Side-chain changes in a minibinder for a halobacterial output domain protein

The target was a halobacterial output domain-containing protein from unclassified Caldilineaceae, possibly just one domain of it. Its site consisted of short strands and the loops around them. All structures and outcomes here are model predictions, so experiments might show different binding effects.

Target sequence: MPVADGNRQAAARQVLAERLSVVPDSLEFVSEQAVQWSDTSLGCPEPDKAYATVIVPGYRITFQHDGSQYEVHTADETGEDATYPPVSCEGG

Starting binder, 72 residues: RRIIIRALRIRSEDGRPISERERRAILEAVVAVIRRLPRRERRRLPVAVYYRSREKGRTYTFYVEATYRVVQ

Predicted complex (target, then binder):
Amino acid sequence: MPVADGNRQAAARQVLAERLSVVPDSLEFVSEQAVQWSDTSLGCPEPDKAYATVIVPGYRITFQHDGSQYEVHTADETGEDATYPPVSCEGG
Amino acid sequence: RRIIIRALRIRSEDGRPISERERRAILEAVVAVIRRLPRRERRRLPVAVYYRSREKGRTYTFYVEATYRVVQ
Repeated sequence: MPVADGNRQAAARQVLAERLSVVPDSLEFVSEQAVQWSDTSLGCPEPDKAYATVIVPGYRITFQHDGSQYEVHTADETGEDATYPPVSCEGG
Repeated sequence: RRIIIRALRIRSEDGRPISERERRAILEAVVAVIRRLPRRERRRLPVAVYYRSREKGRTYTFYVEATYRVVQ
């Protein structure tokens, strides 16, 4: 079982499932793309928060659900101890 | 472990004055960012961050440079 890829996709799936209030298995994996995020928001900045302007290597993971596609943005590390945990937001 | 902000330079993107409420919110948010920085990034001083607030559908951006030290 590929641990690094499987763990990242599983973490992203859980985050998106919680955001959409759906069962994780209902999300269909579409793609995974390596990305260099320009800051610690991983491309999903929220109001009333601060973000450091440092480059964060990571991934853009796309899932499909009910005819729509959704992105989860991650850093390289995605486990419980990840410095920048996966996030999902309305795509920019 | 505690973080002491030694210098905090804040500039609003649109040049408007920064309220006391905004300054306090920015300070709290900056401390939160510093607390989560990995060791490699914590050694880069001053730290550059940005803060965004949203009021009445508008987003306001503040650019911040902070110098700090960590106290045991």

Initially, the binder's second strand paired with the target backbone between Asp48 and Thr53, while its first helix rested against target Ala50 and Ala52. Each step was compared with the reference, meaning the best design so far.

The first step, p.Tyr51Asp, came out far behind in the prediction. Binder Tyr51, on the pairing strand, had hydrogen-bonded to target Asp48 and lain against Asp48, Lys49 and Ala50. The variant could not be placed reliably, plausibly because aspartate removed the ring and brought a negative charge near Asp48.

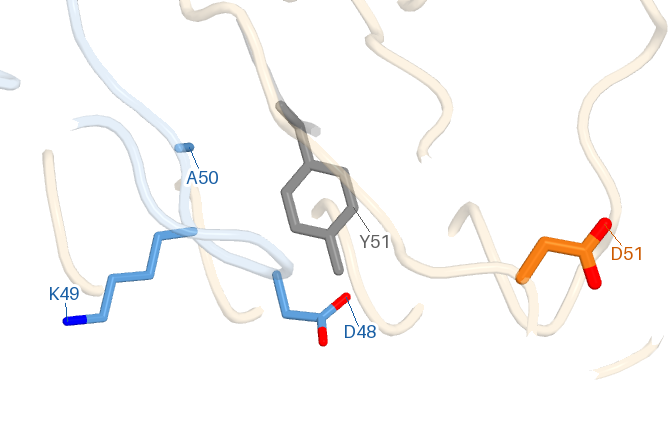
p.Tyr51Asp laid onto the earlier pose near target Asp48, Lys49 and Ala50, with the old side chain gray, the new orange and target residues blue. Throughout, dashed lines are the polar contacts of just the one model drawn; the discussion ignores those that don't recur across predictions.

The pair p.Val33Ile + p.Val49Arg was far inferior by the score. Val33 on the helix had touched target Ala50 and Ala52, and Val49 on the strand had touched Tyr51 and Ala52. No convincing complex emerged. A long, charged arginine might fit this nonpolar patch badly, but the two changes could not be separated.

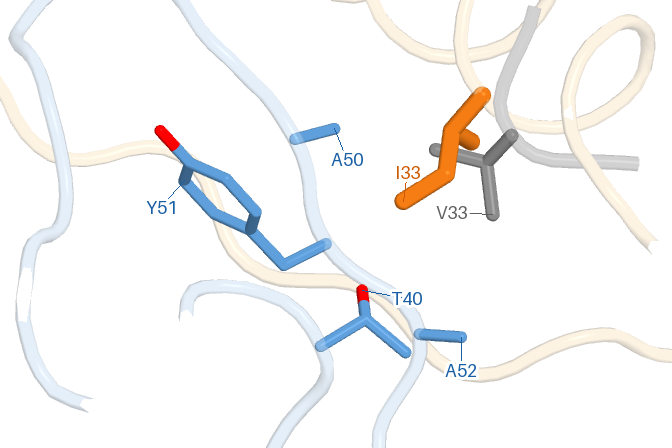
p.Val33Ile beside target Thr40, Ala50, Tyr51 and Ala52.

With p.Tyr51Leu, the design fell behind in the prediction. The binder sat differently, and leucine only grazed target Asp48, without tyrosine's hydrogen bond or its packing on Lys49 and Ala50. Hydrophobicity alone apparently could not replace the ring and its hydroxyl.

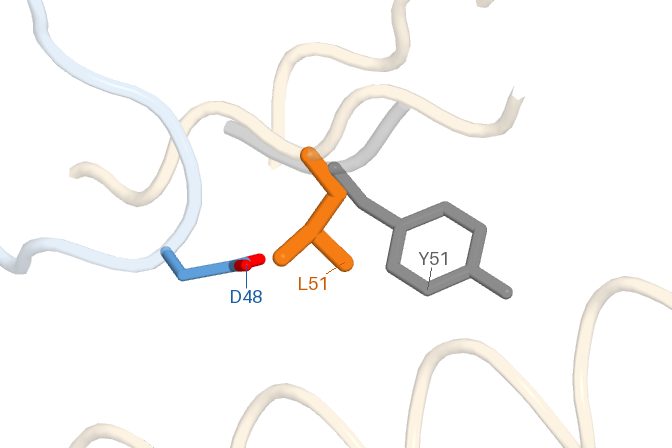
p.Tyr51Leu near target Asp48, with the old binder laid onto the new pose.

Next, p.Arg52Ile proved superior by the score and became the reference. Arginine at this strand position had offered only backbone bonding to target Asp48. Isoleucine kept that, added backbone bonding to Lys49, and settled against Pro45 and Pro47. Proline rings present nonpolar surfaces, which probably suited a branched hydrocarbon side chain.

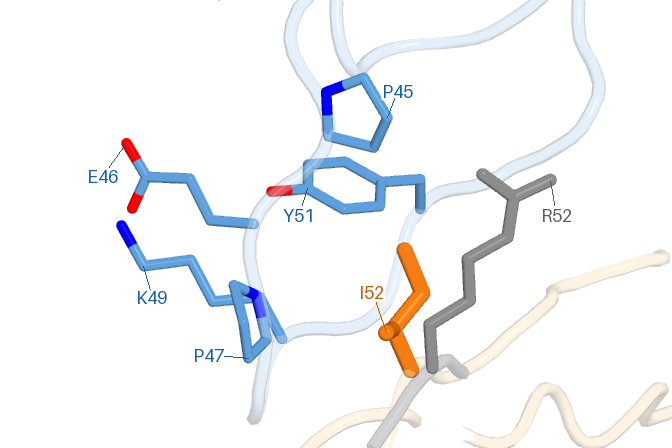
p.Arg52Ile beside target Pro45, Glu46, Pro47, Lys49 and Tyr51.

The change p.Ala48Thr left the score essentially level and was not kept. Binder position 48, on the strand, retained its backbone bonds to target Thr53. Threonine added a further hydrogen bond to that residue, without apparent benefit.

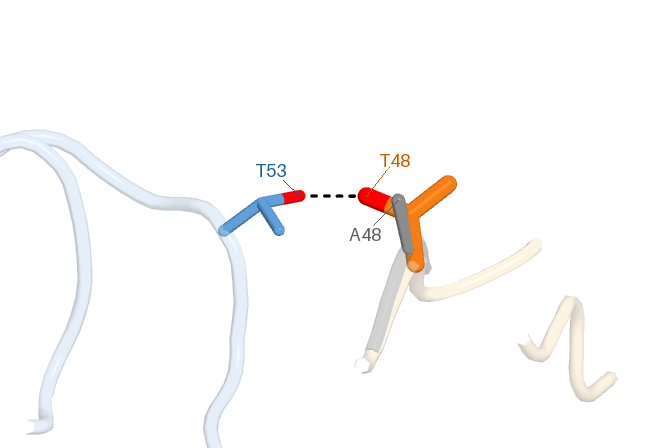
p.Ala48Thr beside target Thr53.

For p.Arg21Lys, the prediction was about even with the reference, which stayed. Neither side chain at this helix position made lasting contact with the target, and the positive charge was conserved.

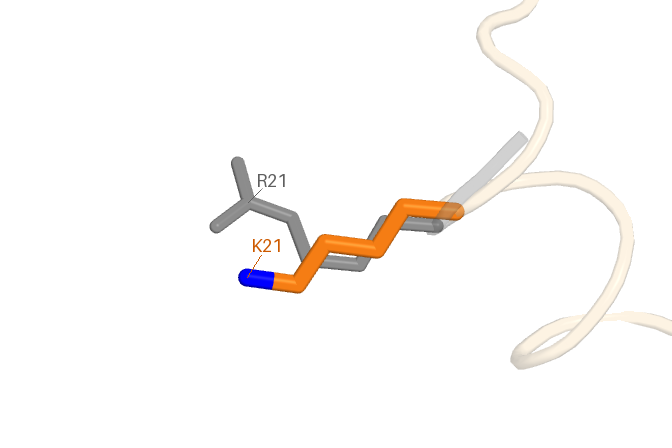
p.Arg21Lys, with no target residue close enough to draw.

The change p.Ile52Asn was far inferior by the score. Backbone bonding to target Asp48 and Lys49 survived, and binder Arg54 even gained a backbone hydrogen bond to Asp48, but the packing on Pro45 and Pro47 disappeared. This suggested that isoleucine's advantage lay in its side chain covering the prolines.

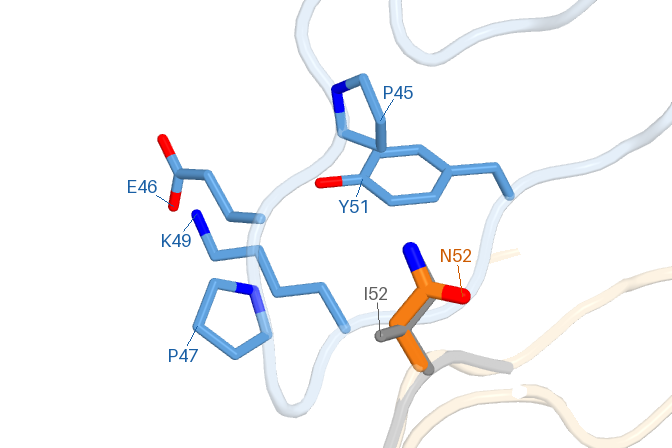
p.Ile52Asn beside target Pro45, Glu46, Pro47, Lys49 and Tyr51.

Combining p.Val33Tyr + p.Tyr50Arg put the design far behind in the prediction, with no dependable placement. In the reference, Val33 lay against target Ala50, Tyr51 and Ala52. Binder Tyr50, on the strand, hydrogen-bonded to Asp39, packed on Asp39, Tyr51 and Thr53, and paired with the backbone of Tyr51. Crowding at 33, loss of the ring at 50, or both could have been responsible.

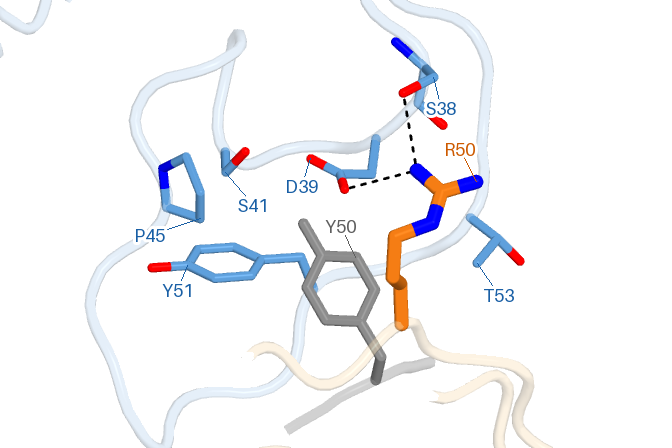
p.Tyr50Arg among target Ser38, Asp39, Ser41, Pro45, Tyr51 and Thr53.

On its own, p.Tyr50Val was far inferior by the score, and the binder's position was again uncertain. Valine generally suits strands, but it has neither a hydroxyl for target Asp39 nor a ring to spread over Tyr51 and Thr53. The tyrosine side chain therefore looked like an anchor.

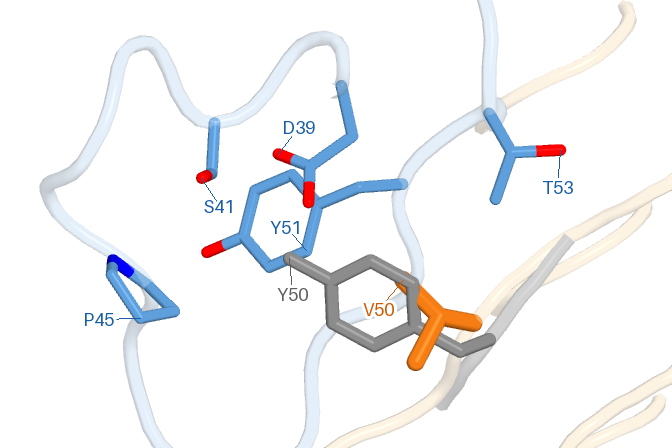
p.Tyr50Val among target Asp39, Ser41, Pro45, Tyr51 and Thr53.

The step p.Val33Pro + p.Ala48Gln finished roughly level in the prediction and was not retained. Proline gave up valine's packing on target Ala50, Tyr51 and Ala52 and only brushed Thr83 and Tyr84, while glutamine preserved the backbone bonds to Thr53. Elsewhere, binder Val49 gained packing on Ala52 and Arg54 a backbone bond to Asp48, whereas binder Arg36 lost its bond to the Thr83 backbone and Glu41 left Val54. These shifts may have balanced, although proline usually disturbs a helix.

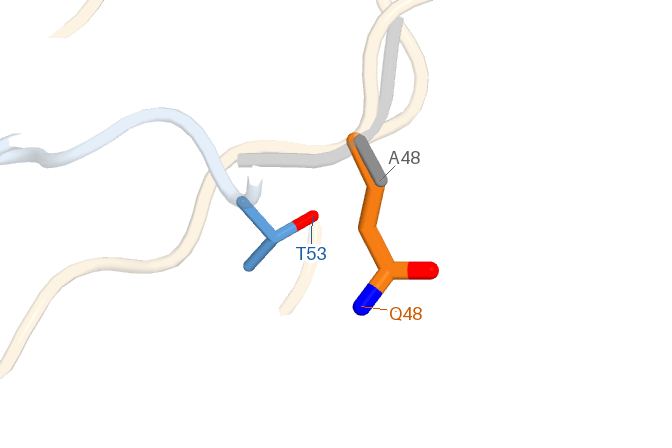
p.Ala48Gln beside target Thr53.

Tried again, now with Ile52 present, p.Tyr51Asp came out far behind in the prediction. Tyrosine had still packed on target Asp48, Lys49 and Ala50, though without its hydrogen bond, and the aspartate variant found no reliable pose. That pointed to the ring's packing as important in itself.

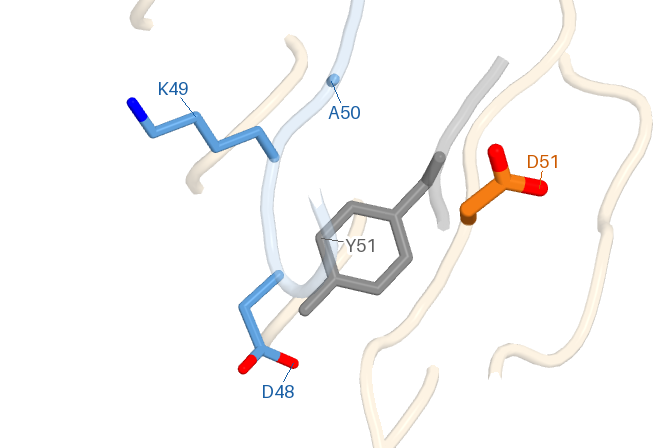
p.Tyr51Asp laid onto the earlier pose near target Asp48, Lys49 and Ala50.

The change p.Val33Leu was inferior by the score. Leucine touched target Ala50, Tyr51 and Ala52 just as valine had, and binder Val49 gained contact with Ala52. The contacts did not explain the decline, though the extra bulk may have fitted less well.

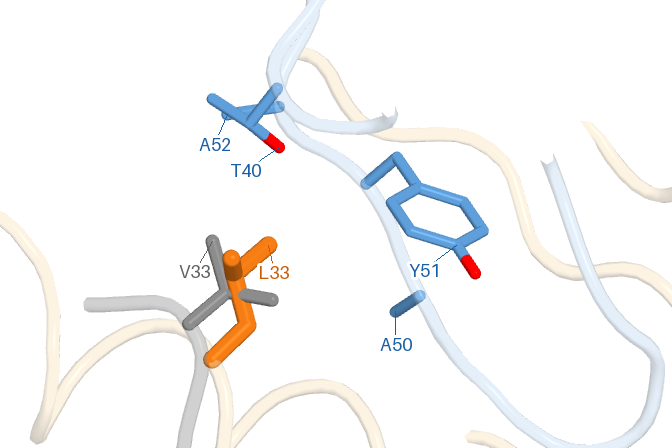
p.Val33Leu beside target Thr40, Ala50, Tyr51 and Ala52.

With p.Ile52Gln, the design came out behind in the prediction. Like asparagine, glutamine maintained the backbone bonds to target Asp48 and Lys49 but lost the packing on Pro45 and Pro47. The penalty was milder, but a polar amide again seemed a poor partner for the prolines.

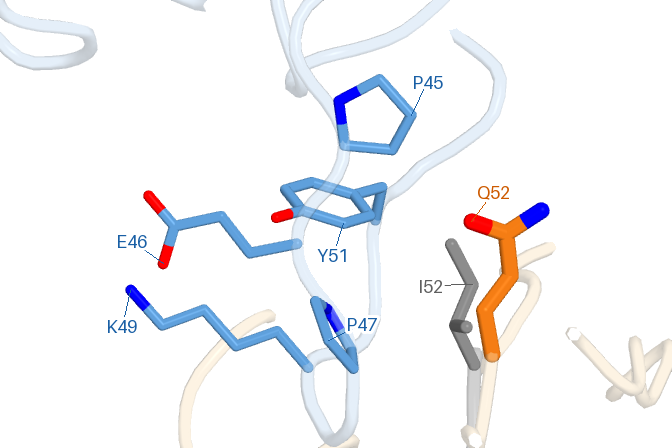
p.Ile52Gln beside target Pro45, Glu46, Pro47, Lys49 and Tyr51.

The score barely distinguished p.Ala48Ser from the reference, which remained in place. Serine made the same backbone bonds to target Thr53 as alanine, consistent with a position that worked mainly through its main chain.

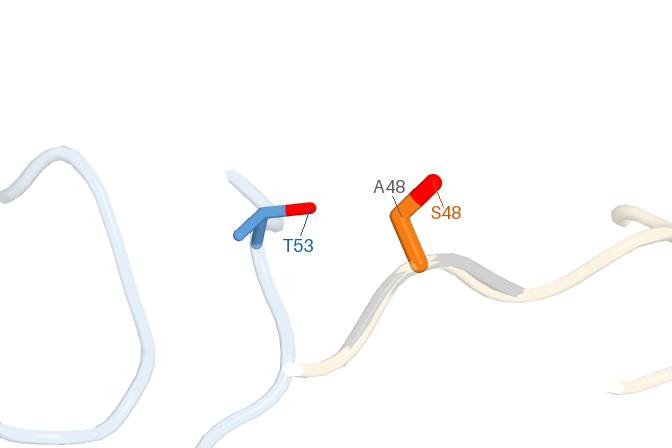
p.Ala48Ser beside target Thr53.

Together, p.Arg36Leu + p.Ala48Met came out ahead in the prediction, and both were carried forward. On the helix, Arg36 had hydrogen-bonded to the backbone of target Thr83, whereas leucine lay against Val56 and Tyr84. Methionine kept the backbone pairing with Thr53 and packed on that residue, though another backbone bond was lost. Added nonpolar contact probably helped, but neither change was tested alone.

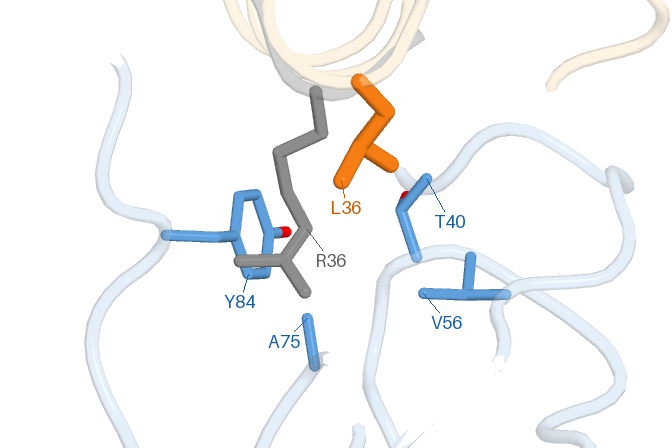
p.Arg36Leu near target Thr40, Val56, Ala75 and Tyr84, with the old binder laid onto the new pose.

The pair p.Tyr50Thr + p.Ile52Pro was inferior by the score. Threonine held on to the backbone of target Tyr51 and added a hydrogen bond to it, but lost tyrosine's bond to Asp39 and its packing on Asp39 and Tyr51. Proline touched Pro47 and Tyr51 and still paired with Asp48, but lost Pro45 and the bond to Lys49, as might be expected without a backbone NH. Either change could have contributed.

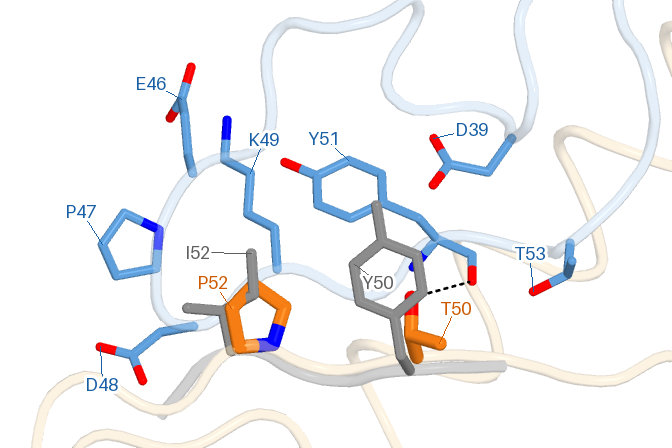
p.Tyr50Thr + p.Ile52Pro among target Asp39, Glu46, Pro47, Asp48, Lys49, Tyr51 and Thr53.

The change p.Leu36Tyr was superior by the score and became the reference. Tyrosine kept leucine's contacts with target Val56 and Tyr84 and also reached Thr83. Binder Val33 gained packing on Val54 and a backbone hydrogen bond to Tyr84, while Ile52 lost its backbone bond to Lys49. The broader ring probably covered this patch more fully and helped seat the helix.

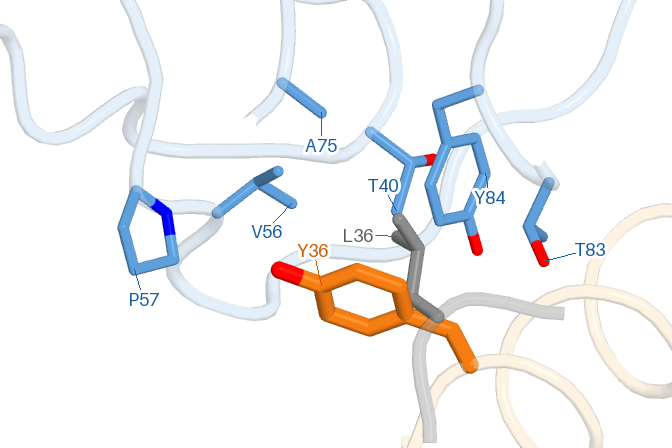
p.Leu36Tyr among target Thr40, Val56, Pro57, Ala75, Thr83 and Tyr84.

That design was the best overall. Carrying p.Arg36Tyr + p.Ala48Met + p.Arg52Ile relative to the start, it came out far ahead of the starting binder in the prediction, with a confidently modelled interface.

Final binder: RRIIIRALRIRSEDGRPISERERRAILEAVVAVIRYLPRRERRRLPVMVYYISREKGRTYTFYVEATYRVVQ

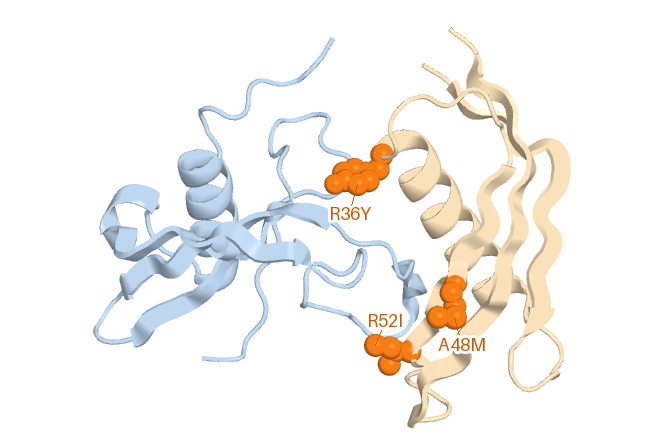
The final complex, with the target pale blue, the binder pale orange and side chains that differ from the start as orange spheres.

For this target, the predictions favored a strand paired along target Asp48 to Thr53 and anchored by neighboring tyrosines. Binder Tyr50 finally hydrogen-bonded to Asp39 and Ser41 while covering Tyr51 and Thr53, and binder Tyr51 bonded to Asp48 while covering Lys49 and Ala50. Every variant lacking either ring fell behind. Position 52 favored nonpolar isoleucine against target Pro45 and Pro47 over arginine or an amide. Position 48 tolerated several side chains, with its backbone bonded to Thr53. Binder Val49 packed on Ala50 and Ala52, and Arg54 formed a salt bridge with Asp48, though neither was tested alone.

On the helix, the predictions favored tyrosine at 36 against target Val56, Thr83 and Tyr84, and compact valine at 33, with binder Ala29 and Ala32 resting on target Ala50 and Tyr84 respectively. They argued against enlarging position 33, placing a negative charge at 51, or trading nonpolar packing at 50 and 52 for small polar side chains.